Scientist: The target is a DUF4085 family protein from Zooshikella ganghwensis.

Target sequence: MAALCLYGEKVKYFTSEWWASGCENESVIDKYREYYLSISSKLPDQLRSFEENHTLHDANVTSISTDLVKNEVAINFKGWDRELNYPVNYEIYFVGVKSFNQTSLQEDSEIGDLGYWEYEALDGDIEMRMLFASGAQFNVVFNDFRFSVSPRQLCMGG

Starting minibinder: GSFKHNGMTVSNIPEFLVRRIDEFLEEYGTDVSIDLDTLFTKDEDGKPVATYKLVISNDKKGVTYTTVLEVKGKKTTVLEEELEEYAPKNN

All structures and outcomes here come from computation, not measurement.

Tell me whether D31K, L36T and K60N together affect binding. Binder D31 hydrogen-bonds to target Q106 and E107, L36 pairs backbones with and packs against target Q102, and K60 grazes Q106.

Colleague: They seem to: predicted binding weakens sharply, and no reliable complex emerges. Reversing a charge and shortening a hydrophobic strand residue could each contribute. The starting binder remains the best design so far.

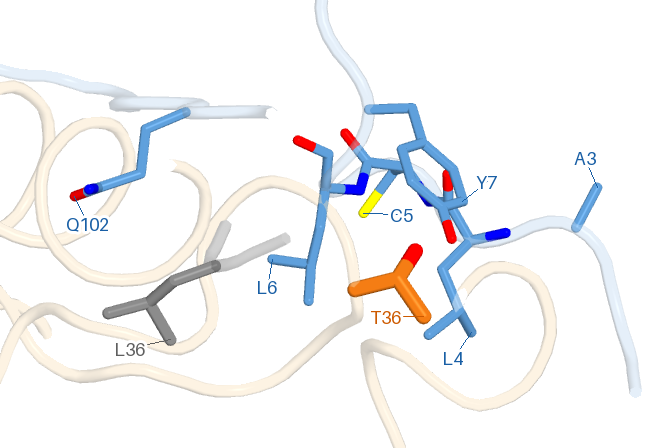
L36T is overlaid near target L6, Y7 and Q102, with the old side chain gray, the new one orange and target residues blue. Throughout, dashed lines are the polar contacts of just the one model drawn; the text goes by what most predictions agree on, which may be fewer bonds.

Scientist: Do V10R, N12Q and S33T make the binder stick better? V10 rests against target I64, N12 hydrogen-bonds to T66, and S33 lies against Q106.

Colleague: No, predicted binding stays roughly level, so they are not kept. R10 has no lasting contact, Q12 still bonds to T66's backbone, and T33 brushes the target. The pose shifts, and binder T9 loses its backbone pairing while I34 and D35 gain hydrogen bonds, which may compensate.

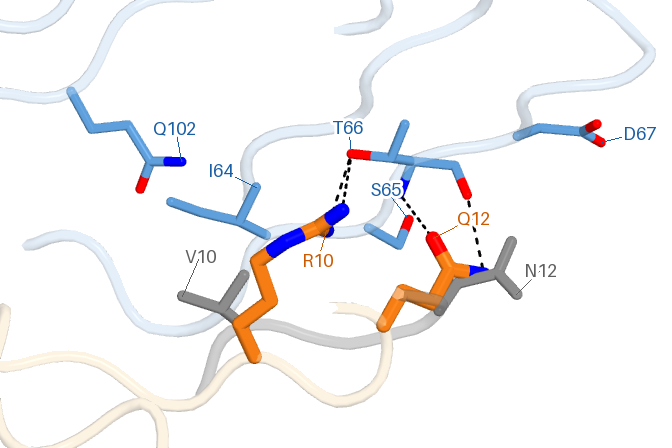
N12Q and V10R are shown with target I64, S65 and T66.

Scientist: Would H5D, L39N and V71S make the binder better? The old residues only skim the target: H5 at S104, L39 at K98 and S99, and V71 at L68.

Colleague: Probably not; the prediction is far worse. The binder docks differently, with D5 near target L68, N39 near T62 and S63, and S71 near S109. Such light original contacts explain little, though losing hydrophobic side chains might unsettle the binder's sheet.

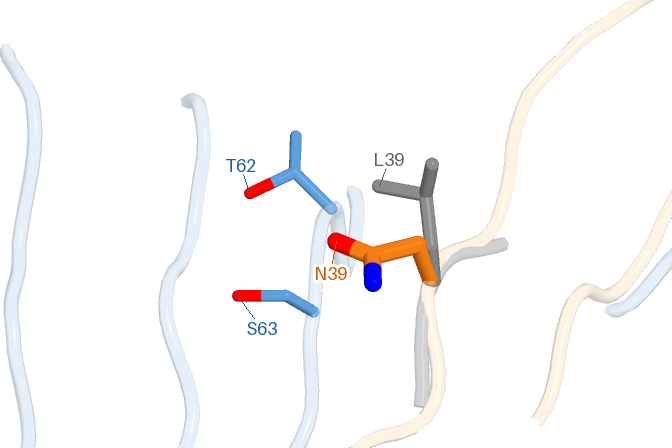
L39N is overlaid beside target T62 and S63.

Scientist: Tell me plainly whether I34Q with L36H helps or harms. I34's backbone hydrogen-bonds to target S104, and L36 pairs with Q102.

Colleague: It harms predicted binding greatly, leaving no dependable pose. Backbone bonds need a well-positioned strand, and these hydrophobic side chains may hold it in place better than polar ones.

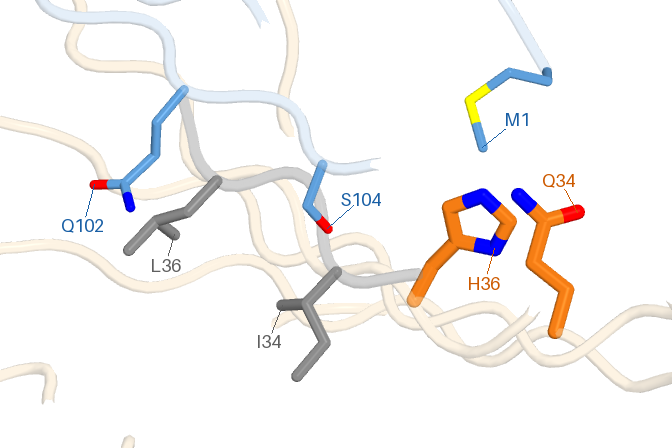
L36H and I34Q are overlaid near target Q102 and S104.

Scientist: Do T38I, F40L and D59N affect binding? T38 pairs with target F100, and D59's backbone bonds to Q106. F40 pairs with K98 and nestles among L68, N71, V97 and K98.

Colleague: They seem to: modelled binding falls steeply, and the binder's placement becomes uncertain. Leucine may fill that partly hydrophobic patch less well than an aromatic ring, although the other changes could be responsible.

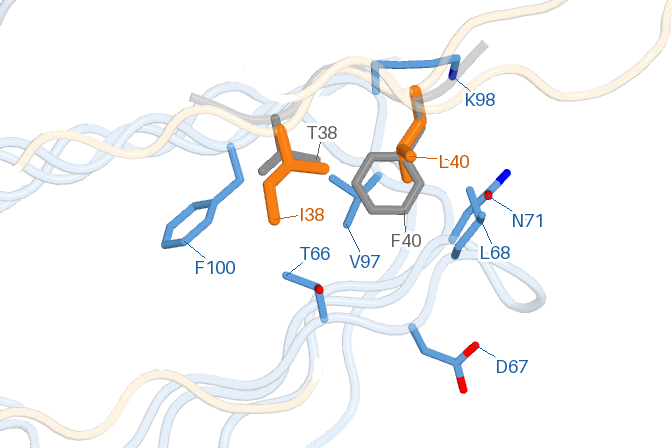
F40L and T38I are overlaid near target L68, N71, V97, K98 and F100.

Scientist: What about N6A, D31W and V49A for a tighter hold? N6 hydrogen-bonds to target S104, D108 and I111 and packs against E110 and I111. D31 bonds to Q106 and E107, and V49 grazes L68.

Colleague: Predicted binding is much worse, with no credible pose. Alanine has no side-chain hydrogen bonds to offer, and tryptophan adds bulk beside a polar target loop. Either could matter.

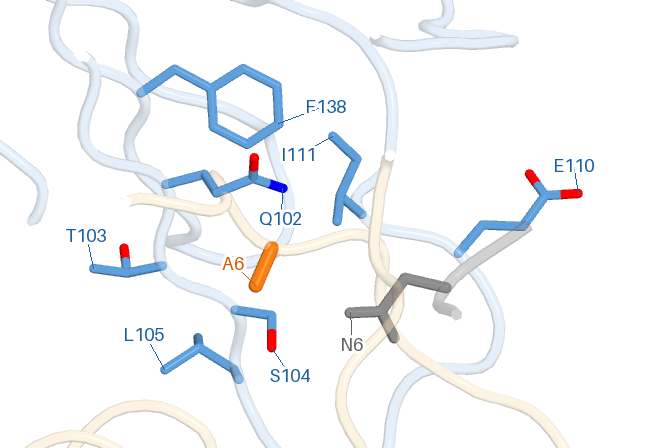
N6A is overlaid near target S104, E110 and I111.

Scientist: Would S11N and F40S be an improvement? S11 pairs with target I64 and makes a further hydrogen bond to its backbone, while F40 occupies the patch around L68 and V97.

Colleague: Probably not; the prediction looks worse. The binder adopts another pose, with N11 pairing with target F100 and S40 with T62. The strands have effectively traded partners, suggesting that side chains such as F40 help choose which target strand each one meets.

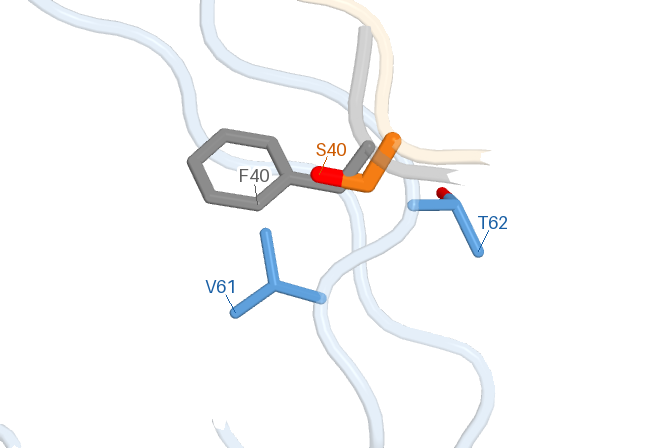
F40S is overlaid beside target V61 and T62.

Scientist: Do S11A, I34L and Y52D help or harm? S11 bonds to target I64, I34's backbone bonds to S104, and Y52 lightly touches T66.

Colleague: They do heavy harm in the prediction, and no convincing complex forms. Alanine lacks serine's hydroxyl, and aspartate is a poor strand former that may disrupt packing around position 52. Their effects cannot be separated.

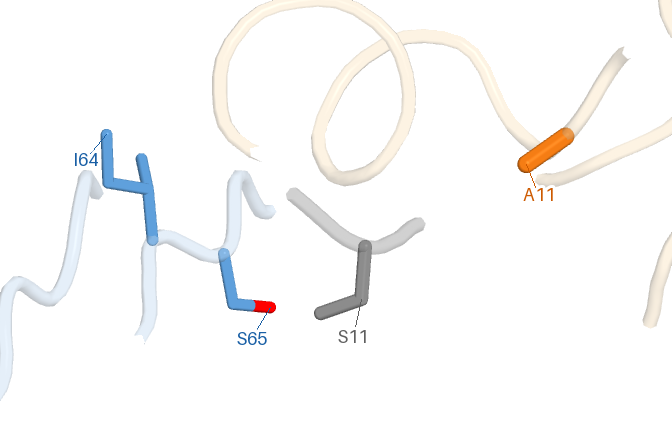
S11A is overlaid near target I64 and S65.

Scientist: Tell me whether D37P and V49A affect binding. D37 packs against target L6 and N101 and hydrogen-bonds to N101, while V49 skims L68.

Colleague: They seem to: computed binding weakens drastically, without a trustworthy pose. Proline lacks a backbone NH and could distort the strand between L36 and T38, which both pair with the target. V49A may contribute too.

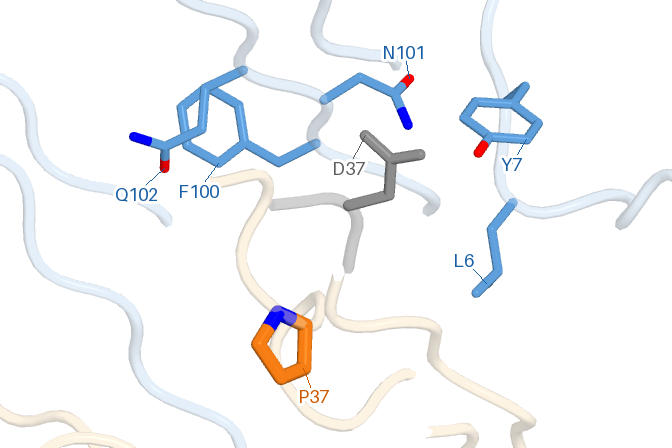
D37P is overlaid near target L6, F100, N101 and Q102.

Scientist: Do H5Y and S11T make it stick better? H5 brushes target S104, and S11 bonds to the backbone of I64.

Colleague: No, they make predicted binding worse. Y5 packs against S104 and T11 retains the I64 bonds, but the pose shifts. Binder T9 loses its pairing with T62, N12 its packing on T66, and D31 its bond to Q106. Perhaps the added bulk nudges the binder out of position.

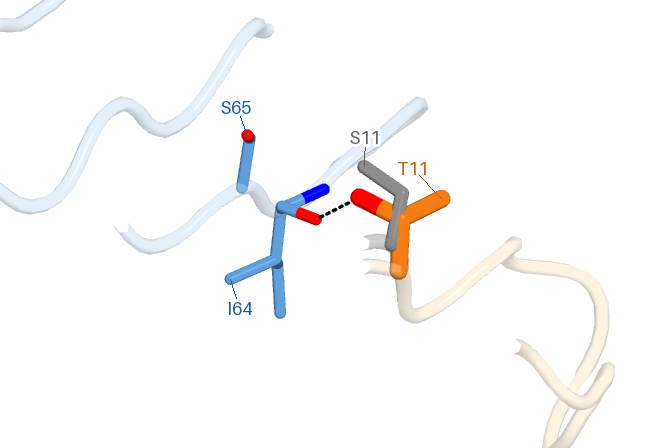
S11T is shown with target I64 and S65.

Scientist: Would M8V and L25K make the binder better? M8 packs against target V61, T62, I64, I111 and F138. L25 sits in the helix, with no persistent target contact.

Colleague: Probably, yes; predicted binding improves, making this the best design so far. V8 keeps V61, I64 and I111, K25 stays off the target, and binder N6 gains packing against S109. Valine suits a strand and a hydrophobic patch, but these contacts do not establish which change helps.

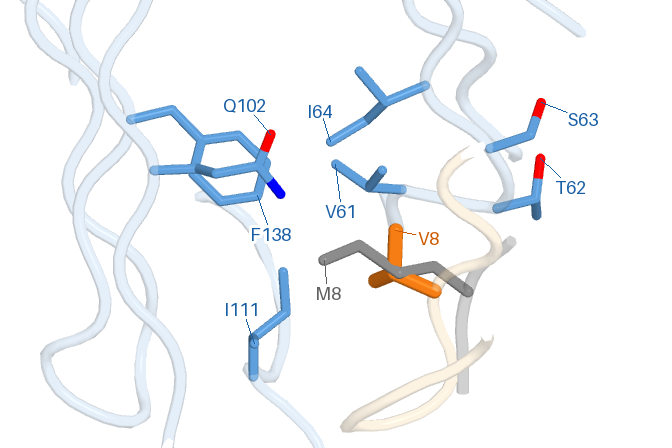
M8V is shown with target V61, I64, I111 and F138.

Scientist: On that new design, do L36S, E80D and E84W help or harm? L36 pairs with and leans on target Q102, while E80 and E84 have no regular target contact.

Colleague: They harm predicted binding severely, and the pose is unresolved. L36S is the natural suspect: serine, like threonine and histidine earlier, may support this strand less well than leucine. None of those replacements appears alone, though.

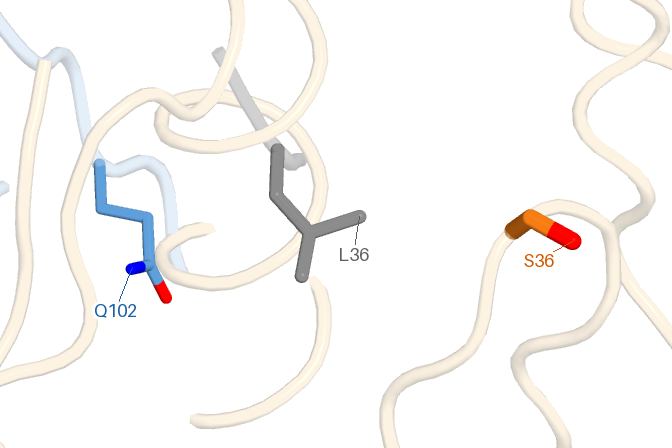
L36S is overlaid beside target Q102.

Scientist: Do T9K, S11V and N12S affect binding? In this binder strand, T9 pairs with target T62 and I64, S11 bonds to I64, and N12 to T66.

Colleague: They seem to: expected binding drops a long way. K9 pairs only with I64, V11 pairs with I64 and T66 and packs against S65, and S12 merely brushes S65 and T66. The pose shifts, and binder N6 loses S109 and E110. The altered strand pairing may pull that loop away.

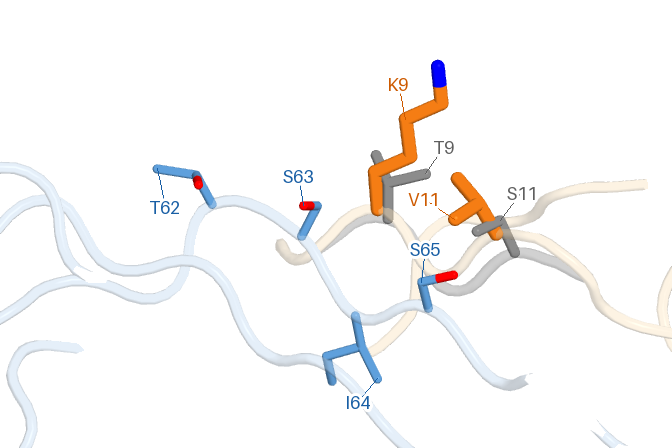
S11V and T9K are shown with target T62, S63, I64 and S65.

Scientist: Is the hold any tighter with N6Q, V8M and R20Q? N6 now bonds to the backbones of target L105 and S109 and packs along S109 to I111. V8 touches V61, I64 and I111, and helix residue R20 has no lasting contact.

Colleague: Yes, predicted binding improves, and this becomes the best design so far. Q6 bonds to the backbones of L105 and D108 and packs along D108 to E110. M8 contacts V61, I111 and F138, while Q20 stays clear. Binder H5 gains a bond to S104, and D35 replaces D37 in bonding to N101. Glutamine's reach may suit the target loop, though its effect is not isolated. Methionine's return suggests valine is not essential to the earlier gain.

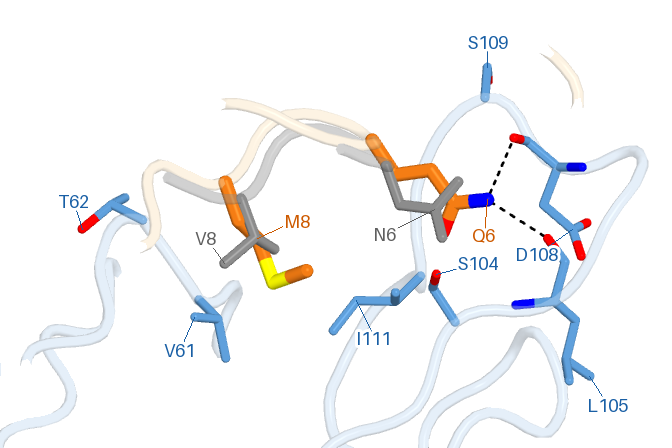
N6Q and V8M are shown with target V61, L105, D108, S109 and I111.

Scientist: Would S11P and A50E improve on that? S11 now hydrogen-bonds to target S65 as well as I64, and A50 packs against L68.

Colleague: Probably not; the prediction is much worse. In a different pose, P11 lies against target F100, N101 and Q102, and E50 has no stable contact. Proline cannot donate a backbone hydrogen bond, and a charged glutamate probably suits hydrophobic L68 poorly.

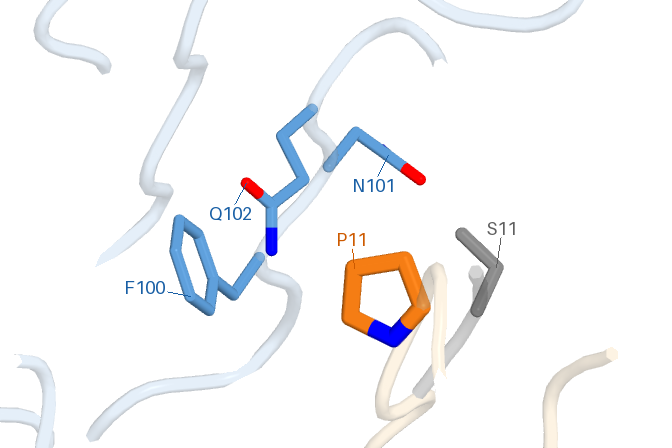
S11P is overlaid beside target F100, N101 and Q102.

Scientist: Tell me plainly how S11T, I13P and A87P fare. S11 bonds to target I64 and S65, I13 grazes T66, and A87 has no regular target contact.

Colleague: They harm modelled binding badly. T11 keeps the I64 bonds but not the S65 bond, and neither proline engages the target. The pose shifts, costing binder Q6 its bond to L105, V10 its I64 packing, and N12 its backbone bond to T66. P13 may distort the strand's end, though S11T also appears in an earlier weakened mutant.

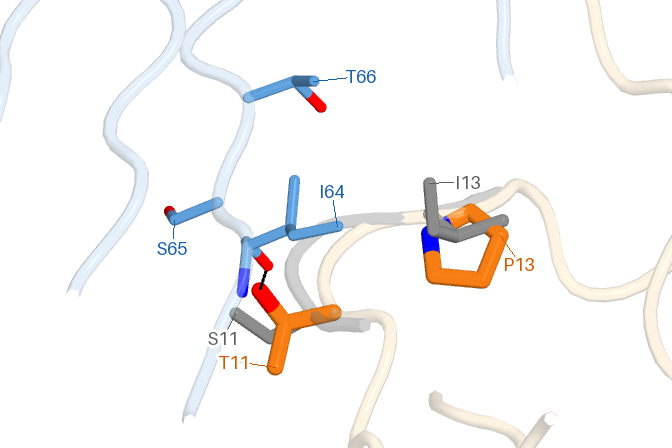
S11T and I13P are shown with target I64, S65 and T66.

Scientist: Do L39G and K42F affect binding? L39 skims target K98 and S99, and K42 brushes N71.

Colleague: They seem to: predicted binding weakens greatly, and no reliable pose remains. Those faint contacts hardly explain it. Glycine may loosen the strand between T38 and F40, which both pair with the target.

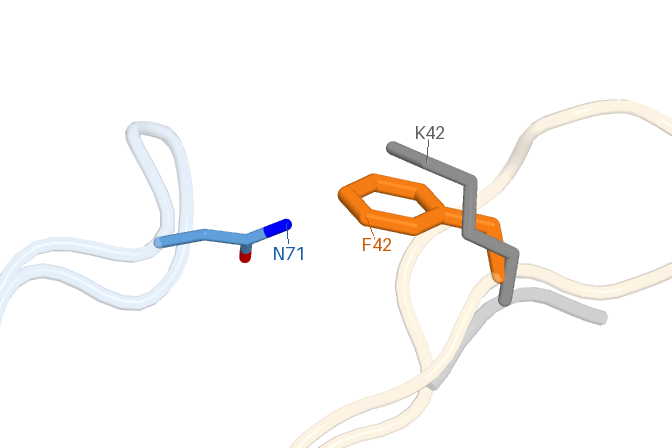
K42F is overlaid near target N71.

Scientist: Do S11Q, N12H and S33N make the binder stick better? S11 bonds to target I64 and S65, N12 bonds to T66, and S33 packs against L105 and Q106.

Colleague: No, predicted binding is far worse. Q11 and H12 only graze the target, and N33 retains just L105. Binder Q6, M8 and L39 gain packing, but H5 and Q6 lose hydrogen bonds and V10 leaves I64. Larger side chains at 11 and 12 may obstruct close strand pairing.

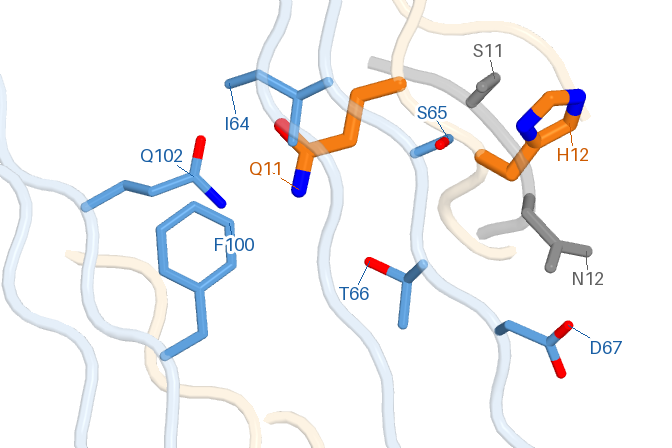
N12H and S11Q are shown with target I64, S65 and T66.

Scientist: Which design is best overall, and what does this target want?

Colleague: The best carries N6Q, R20Q and L25K, with methionine restored at position 8. It has a confidently modelled interface and is predicted to bind far better than the start.

Its sequence: GSFKHQGMTVSNIPEFLVRQIDEFKEEYGTDVSIDLDTLFTKDEDGKPVATYKLVISNDKKGVTYTTVLEVKGKKTTVLEEELEEYAPKNN

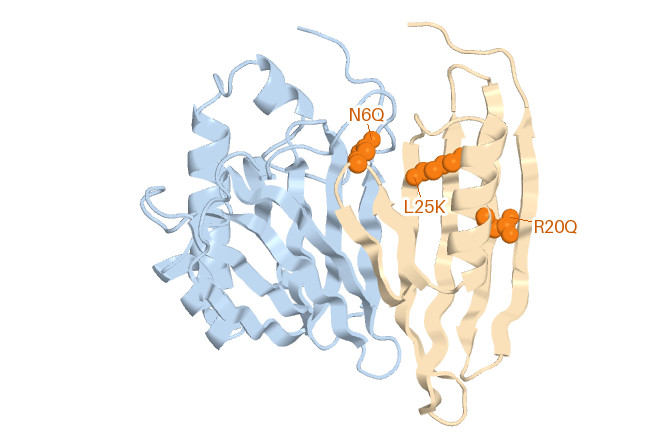
The final complex shows the target in pale blue, the binder in pale orange, and side chains differing from the start as orange spheres.

Colleague: The predictions favor a binder that pairs backbones with the target's strands on both sides of the site. Binder residues 9 to 12 run along target T62 to T66, and residues 34 to 40 along K98 to S104.

They favor hydrophobic side chains beside that pairing: methionine or valine at 8 against target V61 and I111, leucine at 36, phenylalanine at 40 near L68 and V97, and alanine at 50 against L68. Polar residues suit the target's L105 to E110 loop, with binder Q6, D31 and N58 making hydrogen bonds and K60 forming a salt bridge with E107. Small, polar serine is preferred at 11, where every mutant that replaces it fares worse.

The predictions disfavor proline or glycine in the pairing strands, extra bulk at 11, and polar replacements for L36, L39 or F40. Because every mutant combines changes, each of these single-position preferences remains an inference.